Reading a minibinder interface on a DUF2520 protein

The binder covers a helix and the neighbouring strand edge of a DUF2520 domain-containing protein from Burkholderiales, a surface that mixes hydrophobic side chains, polar groups and exposed backbone. Every structure and binding effect here is a computational judgement, not a measurement.

Target sequence: MKSLTKSLNIIGAGKVGRVLGRQFSQHQVFHLGQVCNRSLASALDALQFIGAGEAISDMAQLQPADVTMLTVPDDQIQASCAALLELGLLLPGSVLFHCSGAKASTELAAASALGVQIASLHPVRSFADPAALAANFSGSICSIEGDAAALIILSTALNAIDAKVVEIQAENKLLYHAGSVFASNYLVTLMETALQAYQAAGIPRETALAMAQPLATLSLDNVFKLGTAAALTGPIARGDMQTVGLQQQVVERWDKTAGDLYQAFIPPTIELAARKKTL

Starting 68-residue minibinder: DDDSDANKVLRVVNIINGRVRVNRVAPGEDPEKYRDPNADATLYVWADEDGSSSTTVIDVVLRYLASQ

The binder's second strand runs beside the target's strand. Its Val20 pairs backbones with target Ala55 and rests against Leu40 and Leu44, while its Arg19 and Arg21 form salt bridges with target Glu54. From the binder's helix, Ile58 and Val61 also reach Leu44. Each design mutates the parent sequence, meaning the best binder so far.

Gly18→Asn/Val22→Ser is predicted to be harmful. Gly18 only grazes target Ala55 and Gln61, as Val22 does Gln48, and the variant cannot be placed reliably. Such faint contacts explain little, though losing a flexible loop glycine or a strand-favoring valine may disturb the binder's shape.

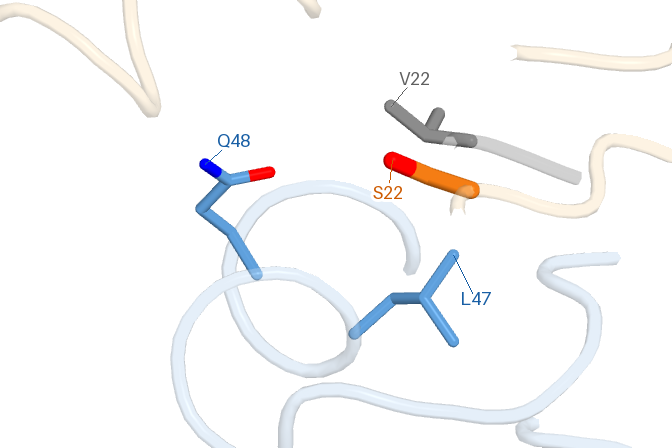
Val22→Ser near target Leu47 and Gln48, with the old side chain gray, the new one orange and target residues blue. Only one of the repeated predictions is pictured each time, with dashes for its possible hydrogen bonds; the discussion ignores those that don't recur across predictions.

With Ile58→Thr/Leu65→Arg, predicted affinity decreases sharply. Ile58 lies against target Ala41, Leu44 and Asp45, and Leu65 skims Leu40. Both mutations make the binder's helix more polar, but no dependable complex emerges, and neither can be blamed alone.

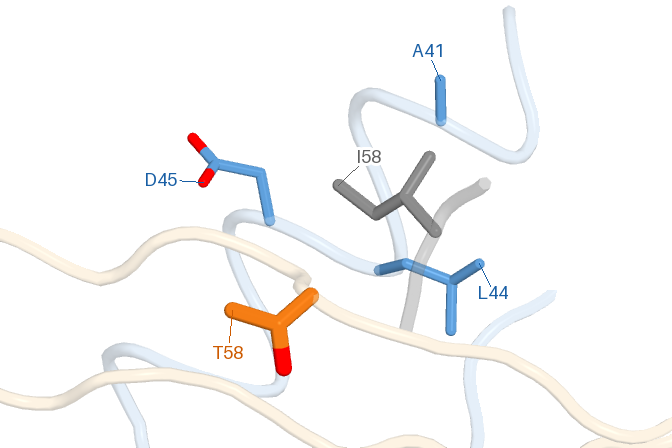
Ile58→Thr overlaid on the parent's pose, with target Ala41, Leu44 and Asp45.

Val20→Tyr/Arg21→Lys is predicted to impair binding severely, leaving the binder's position uncertain. Lysine keeps the charge that pairs with target Glu54, so the likelier problem is tyrosine crowding the space valine fills beside target Leu40 and Leu44.

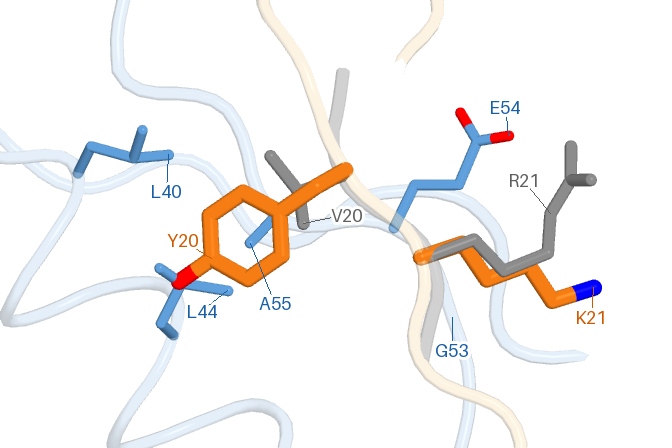
Val20→Tyr/Arg21→Lys overlaid on the parent's pose, with target Leu40, Leu44 and Glu54.

Ser54→His/Ile58→Tyr gives weaker predicted binding. In the parent, Ser54 hydrogen-bonds to target Asp45 and Ile58 sits against the same helix. Two rings may be too bulky here, although there is no trustworthy model to confirm it.

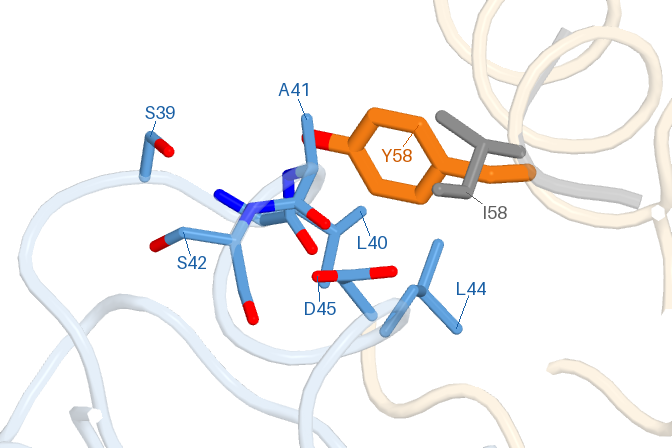
Ile58→Tyr overlaid on the parent's pose, with target Ala41, Leu44 and Asp45.

Val20→Asn/Val22→His is predicted to be harmless but no better, so the parent sequence stays. Asn20 gives up the target's leucines while still hydrogen-bonding to its Ala55 backbone. His22 meets target Leu47 and Ala52 and pairs backbones with Gly53. Gains and losses along the strand may cancel.

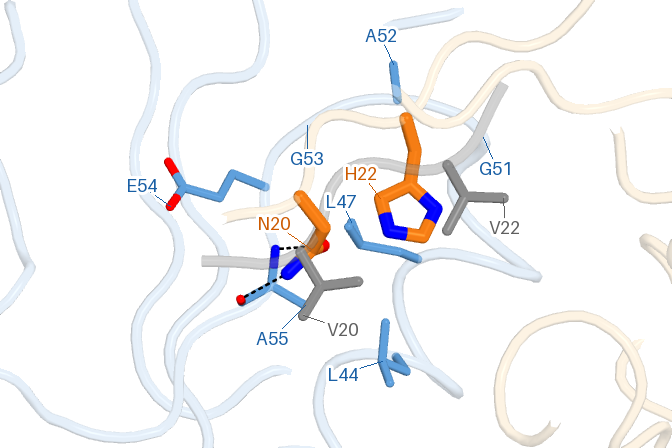
Val20→Asn/Val22→His with target Leu44, Leu47, Ala52, Gly53 and Ala55.

With Arg19→Lys/Leu62→Tyr, predicted affinity increases greatly, and this becomes the parent sequence. Leu62 hardly reaches the target, whereas Tyr62 covers its Leu40, Ala41 and Leu44 and hydrogen-bonds to the Ala41 backbone. Lys19 still touches target Glu54 but loses the salt bridge and the contacts with Ile56 and Gln61. Elsewhere, binder Arg11 engages target Gln48. The added packing may help, but neither mutation is tested alone.

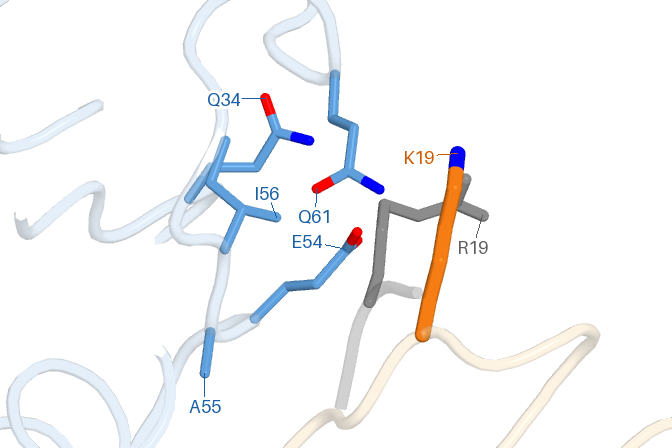
Arg19→Lys with target Glu54, Ile56 and Gln61.

Ile58→Thr/Asp59→Ser is predicted to be very harmful, with no credible bound arrangement. Threonine offers target Ala41 and Leu44 less hydrophobic surface than isoleucine. Asp59 has no consistent target contact, but replacing it could affect the binder's own helix, so the cause remains open.

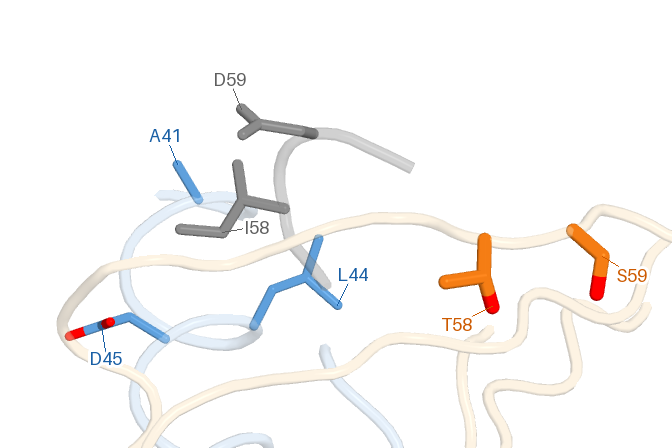
Ile58→Thr/Asp59→Ser overlaid on the parent's pose, with target Ala41, Leu44 and Asp45.

Arg11→Phe/Ala47→Tyr is predicted to improve binding greatly, and both mutations are carried forward. Phe11 loses arginine's hydrogen bond to the target Gln48 backbone but stays against that residue, and Tyr47 turns alanine's glancing touch there into packing. Aromatic rings can lie against glutamine's flat amide, which may explain the gain.

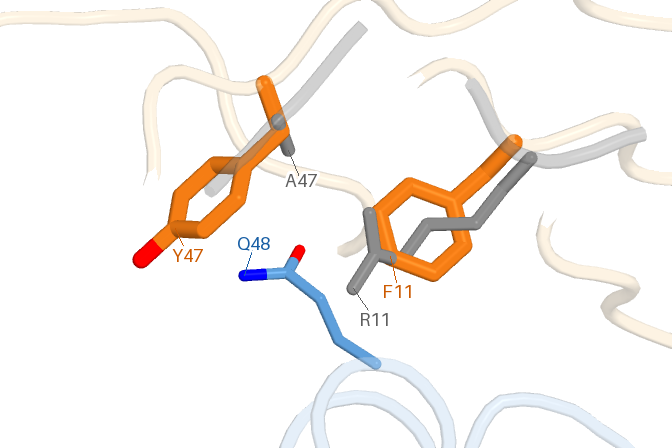
Arg11→Phe/Ala47→Tyr with target Gln48.

For Arg21→Met/Val22→Tyr, predicted binding is much weaker. In this parent, Arg21 rests on target Gly53, while Val22 pairs backbones with Gly53 and contacts Leu47. The variant finds no convincing placement, perhaps because the lost charge or the large tyrosine upsets the strand pairing.

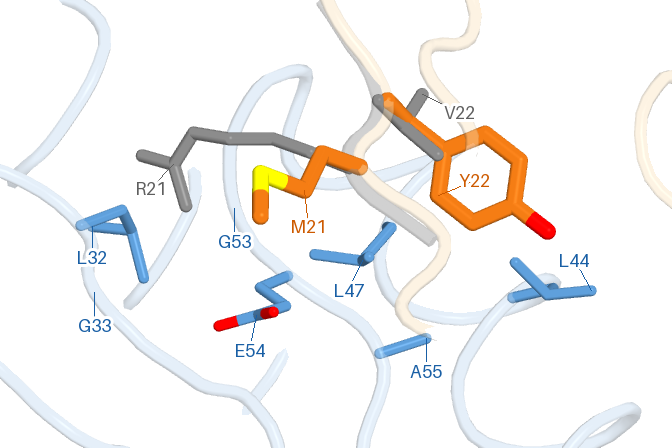
Arg21→Met/Val22→Tyr overlaid on the parent's pose, with target Leu47, Gly53 and Glu54.

Phe11→Ile/Tyr47→His/Val61→Leu is predicted to impair binding badly. Ile11 nearly loses target Gln48, although His47 hydrogen-bonds to it and Leu61 keeps contact with Leu44. Binder Tyr62 also loses its contact with target Leu40 and its bond to Ala41. New contacts along the strand apparently fail to offset these losses on the target's helix.

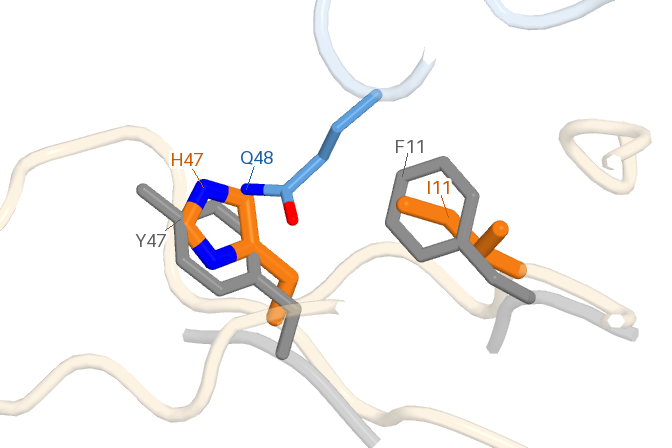
Phe11→Ile/Tyr47→His with target Gln48.

With Ile58→Leu/Val61→Ser, predicted affinity decreases steeply. Both original residues press against target Leu44, and the variant has no reliable pose. Leucine branches differently and serine is small and polar, so together they probably cover this hydrophobic spot poorly.

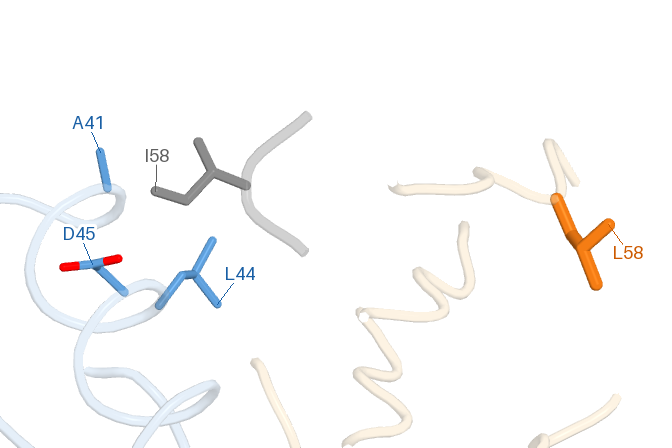
Ile58→Leu overlaid on the parent's pose, with target Ala41, Leu44 and Asp45.

Asn23→Tyr/Val61→Lys is predicted to be very harmful, and the complex is left unresolved. Asn23 merely brushes target Gly51 and Ala52, whereas Val61 sits on Leu44. Putting a charge against that leucine is the more plausible cause.

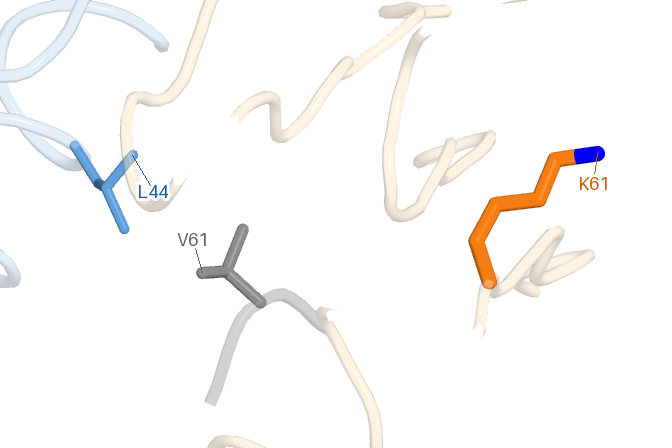
Val61→Lys overlaid on the parent's pose, with target Leu44.

Val20→Tyr/Tyr47→His/Val57→Tyr gives far weaker predicted binding. In the parent, Val20 contacts target Leu44, and Tyr47 and Val57 both lie against Gln48. The new contacts cannot be read with confidence, but crowding by tyrosine at position 20 is again a suspect.

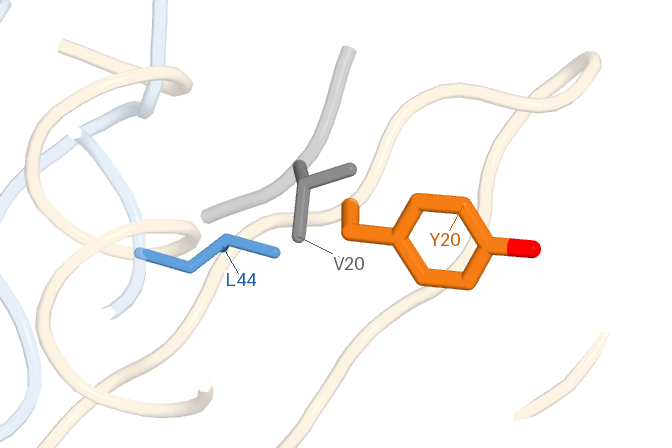
Val20→Tyr overlaid on the parent's pose, with target Leu44.

Tyr47→Ala/Ile58→Thr/Tyr62→Leu is predicted to be helpful and becomes the parent sequence. Positions 47 and 62 return to their starting residues and make less contact. Thr58 keeps the packing against target Ala41 and Leu44 and adds hydrogen bonds to the side chain and backbone of Asp45. In a binder loop, Asp48 gains a bond to target Gln48, and Glu49 one to target Arg22. Since Thr58 also appears in two much poorer designs, its value seems to depend on the surrounding residues.

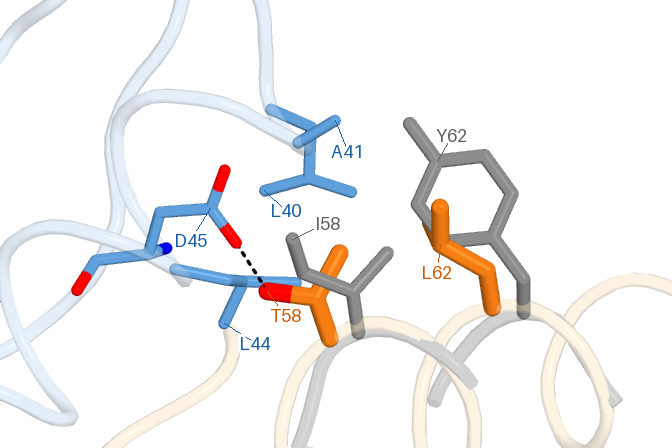
Ile58→Thr/Tyr62→Leu with target Leu40, Ala41, Leu44 and Asp45.

Val20→Tyr/Thr58→Glu is predicted to impair binding severely, with no settled pose. Glutamate replaces a hydrogen-bond partner of target Asp45 with a like charge, which probably repels it. Tyr20 may again crowd target Leu44.

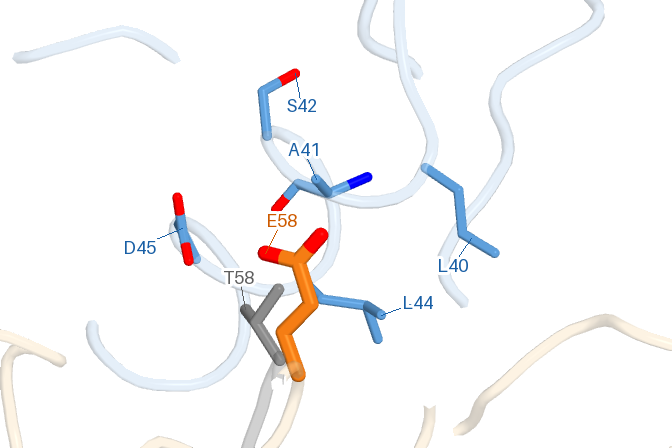
Thr58→Glu overlaid on the parent's pose, with target Ala41, Leu44 and Asp45.

With Phe11→Trp/Gly51→Pro/Val57→Thr, predicted affinity decreases greatly. Trp11 adds contact with the target's Gly51, and Pro51 meets target Asp45, Gln48 and Phe49. However, Thr57 keeps only its backbone bond to Gln48, and binder Asp50 loses its salt bridge to target Arg22 and its contact with Ala131. Proline may reshape the binder's loop at a cost that outweighs the added contacts.

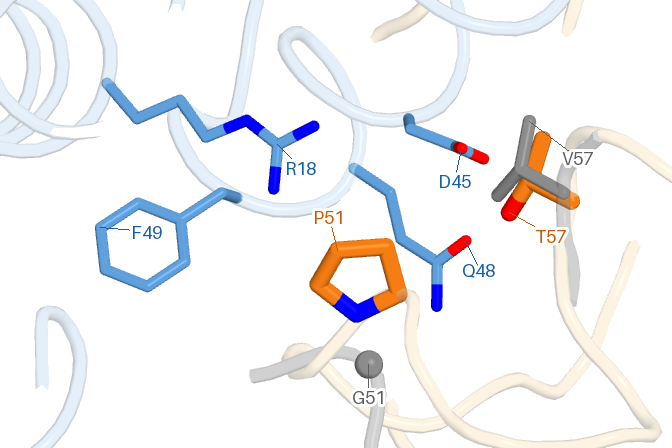
Gly51→Pro/Val57→Thr with target Asp45, Gln48 and Phe49.

The best design overall differs from the start by Arg11→Phe/Arg19→Lys/Ile58→Thr, and its predicted binding is far stronger: DDDSDANKVLFVVNIINGKVRVNRVAPGEDPEKYRDPNADATLYVWADEDGSSSTTVTDVVLRYLASQ

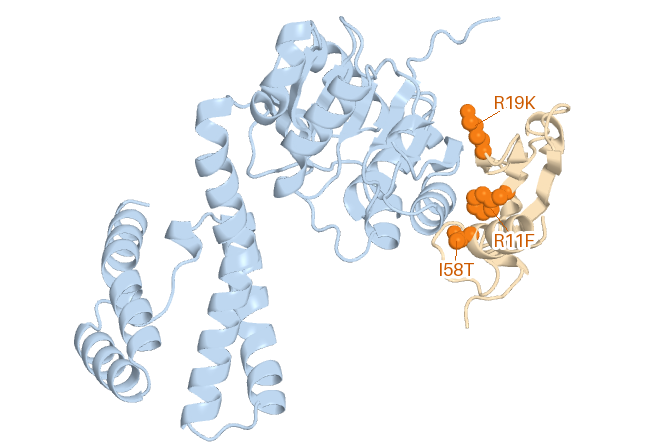
The whole final complex, target pale blue and binder pale orange, with side chains that differ from the start as orange spheres.

The predictions favor a binder that pairs with the target's strand and covers its helix with compact side chains. Binder Val20, Val22 and Arg24 make backbone bonds to target Ala55, Gly53 and Gly51. Binder Val20, Thr58 and Val61 surround target Leu44, with Leu62 against target Leu40. Position 58 suits isoleucine or, in the right setting, a threonine that bonds to target Asp45. Binder Phe11 and Val57 provide packing for target Gln48, Lys19 lies against target Glu54, and the binder's acidic loop at 48 to 50 reaches target Arg22.

The predictions disfavor designs with tyrosine at binder position 20, 22 or 58, glutamate at 58, serine or lysine at 61, or proline at 51. Each of these comes with other mutations, so the individual warnings are inferences.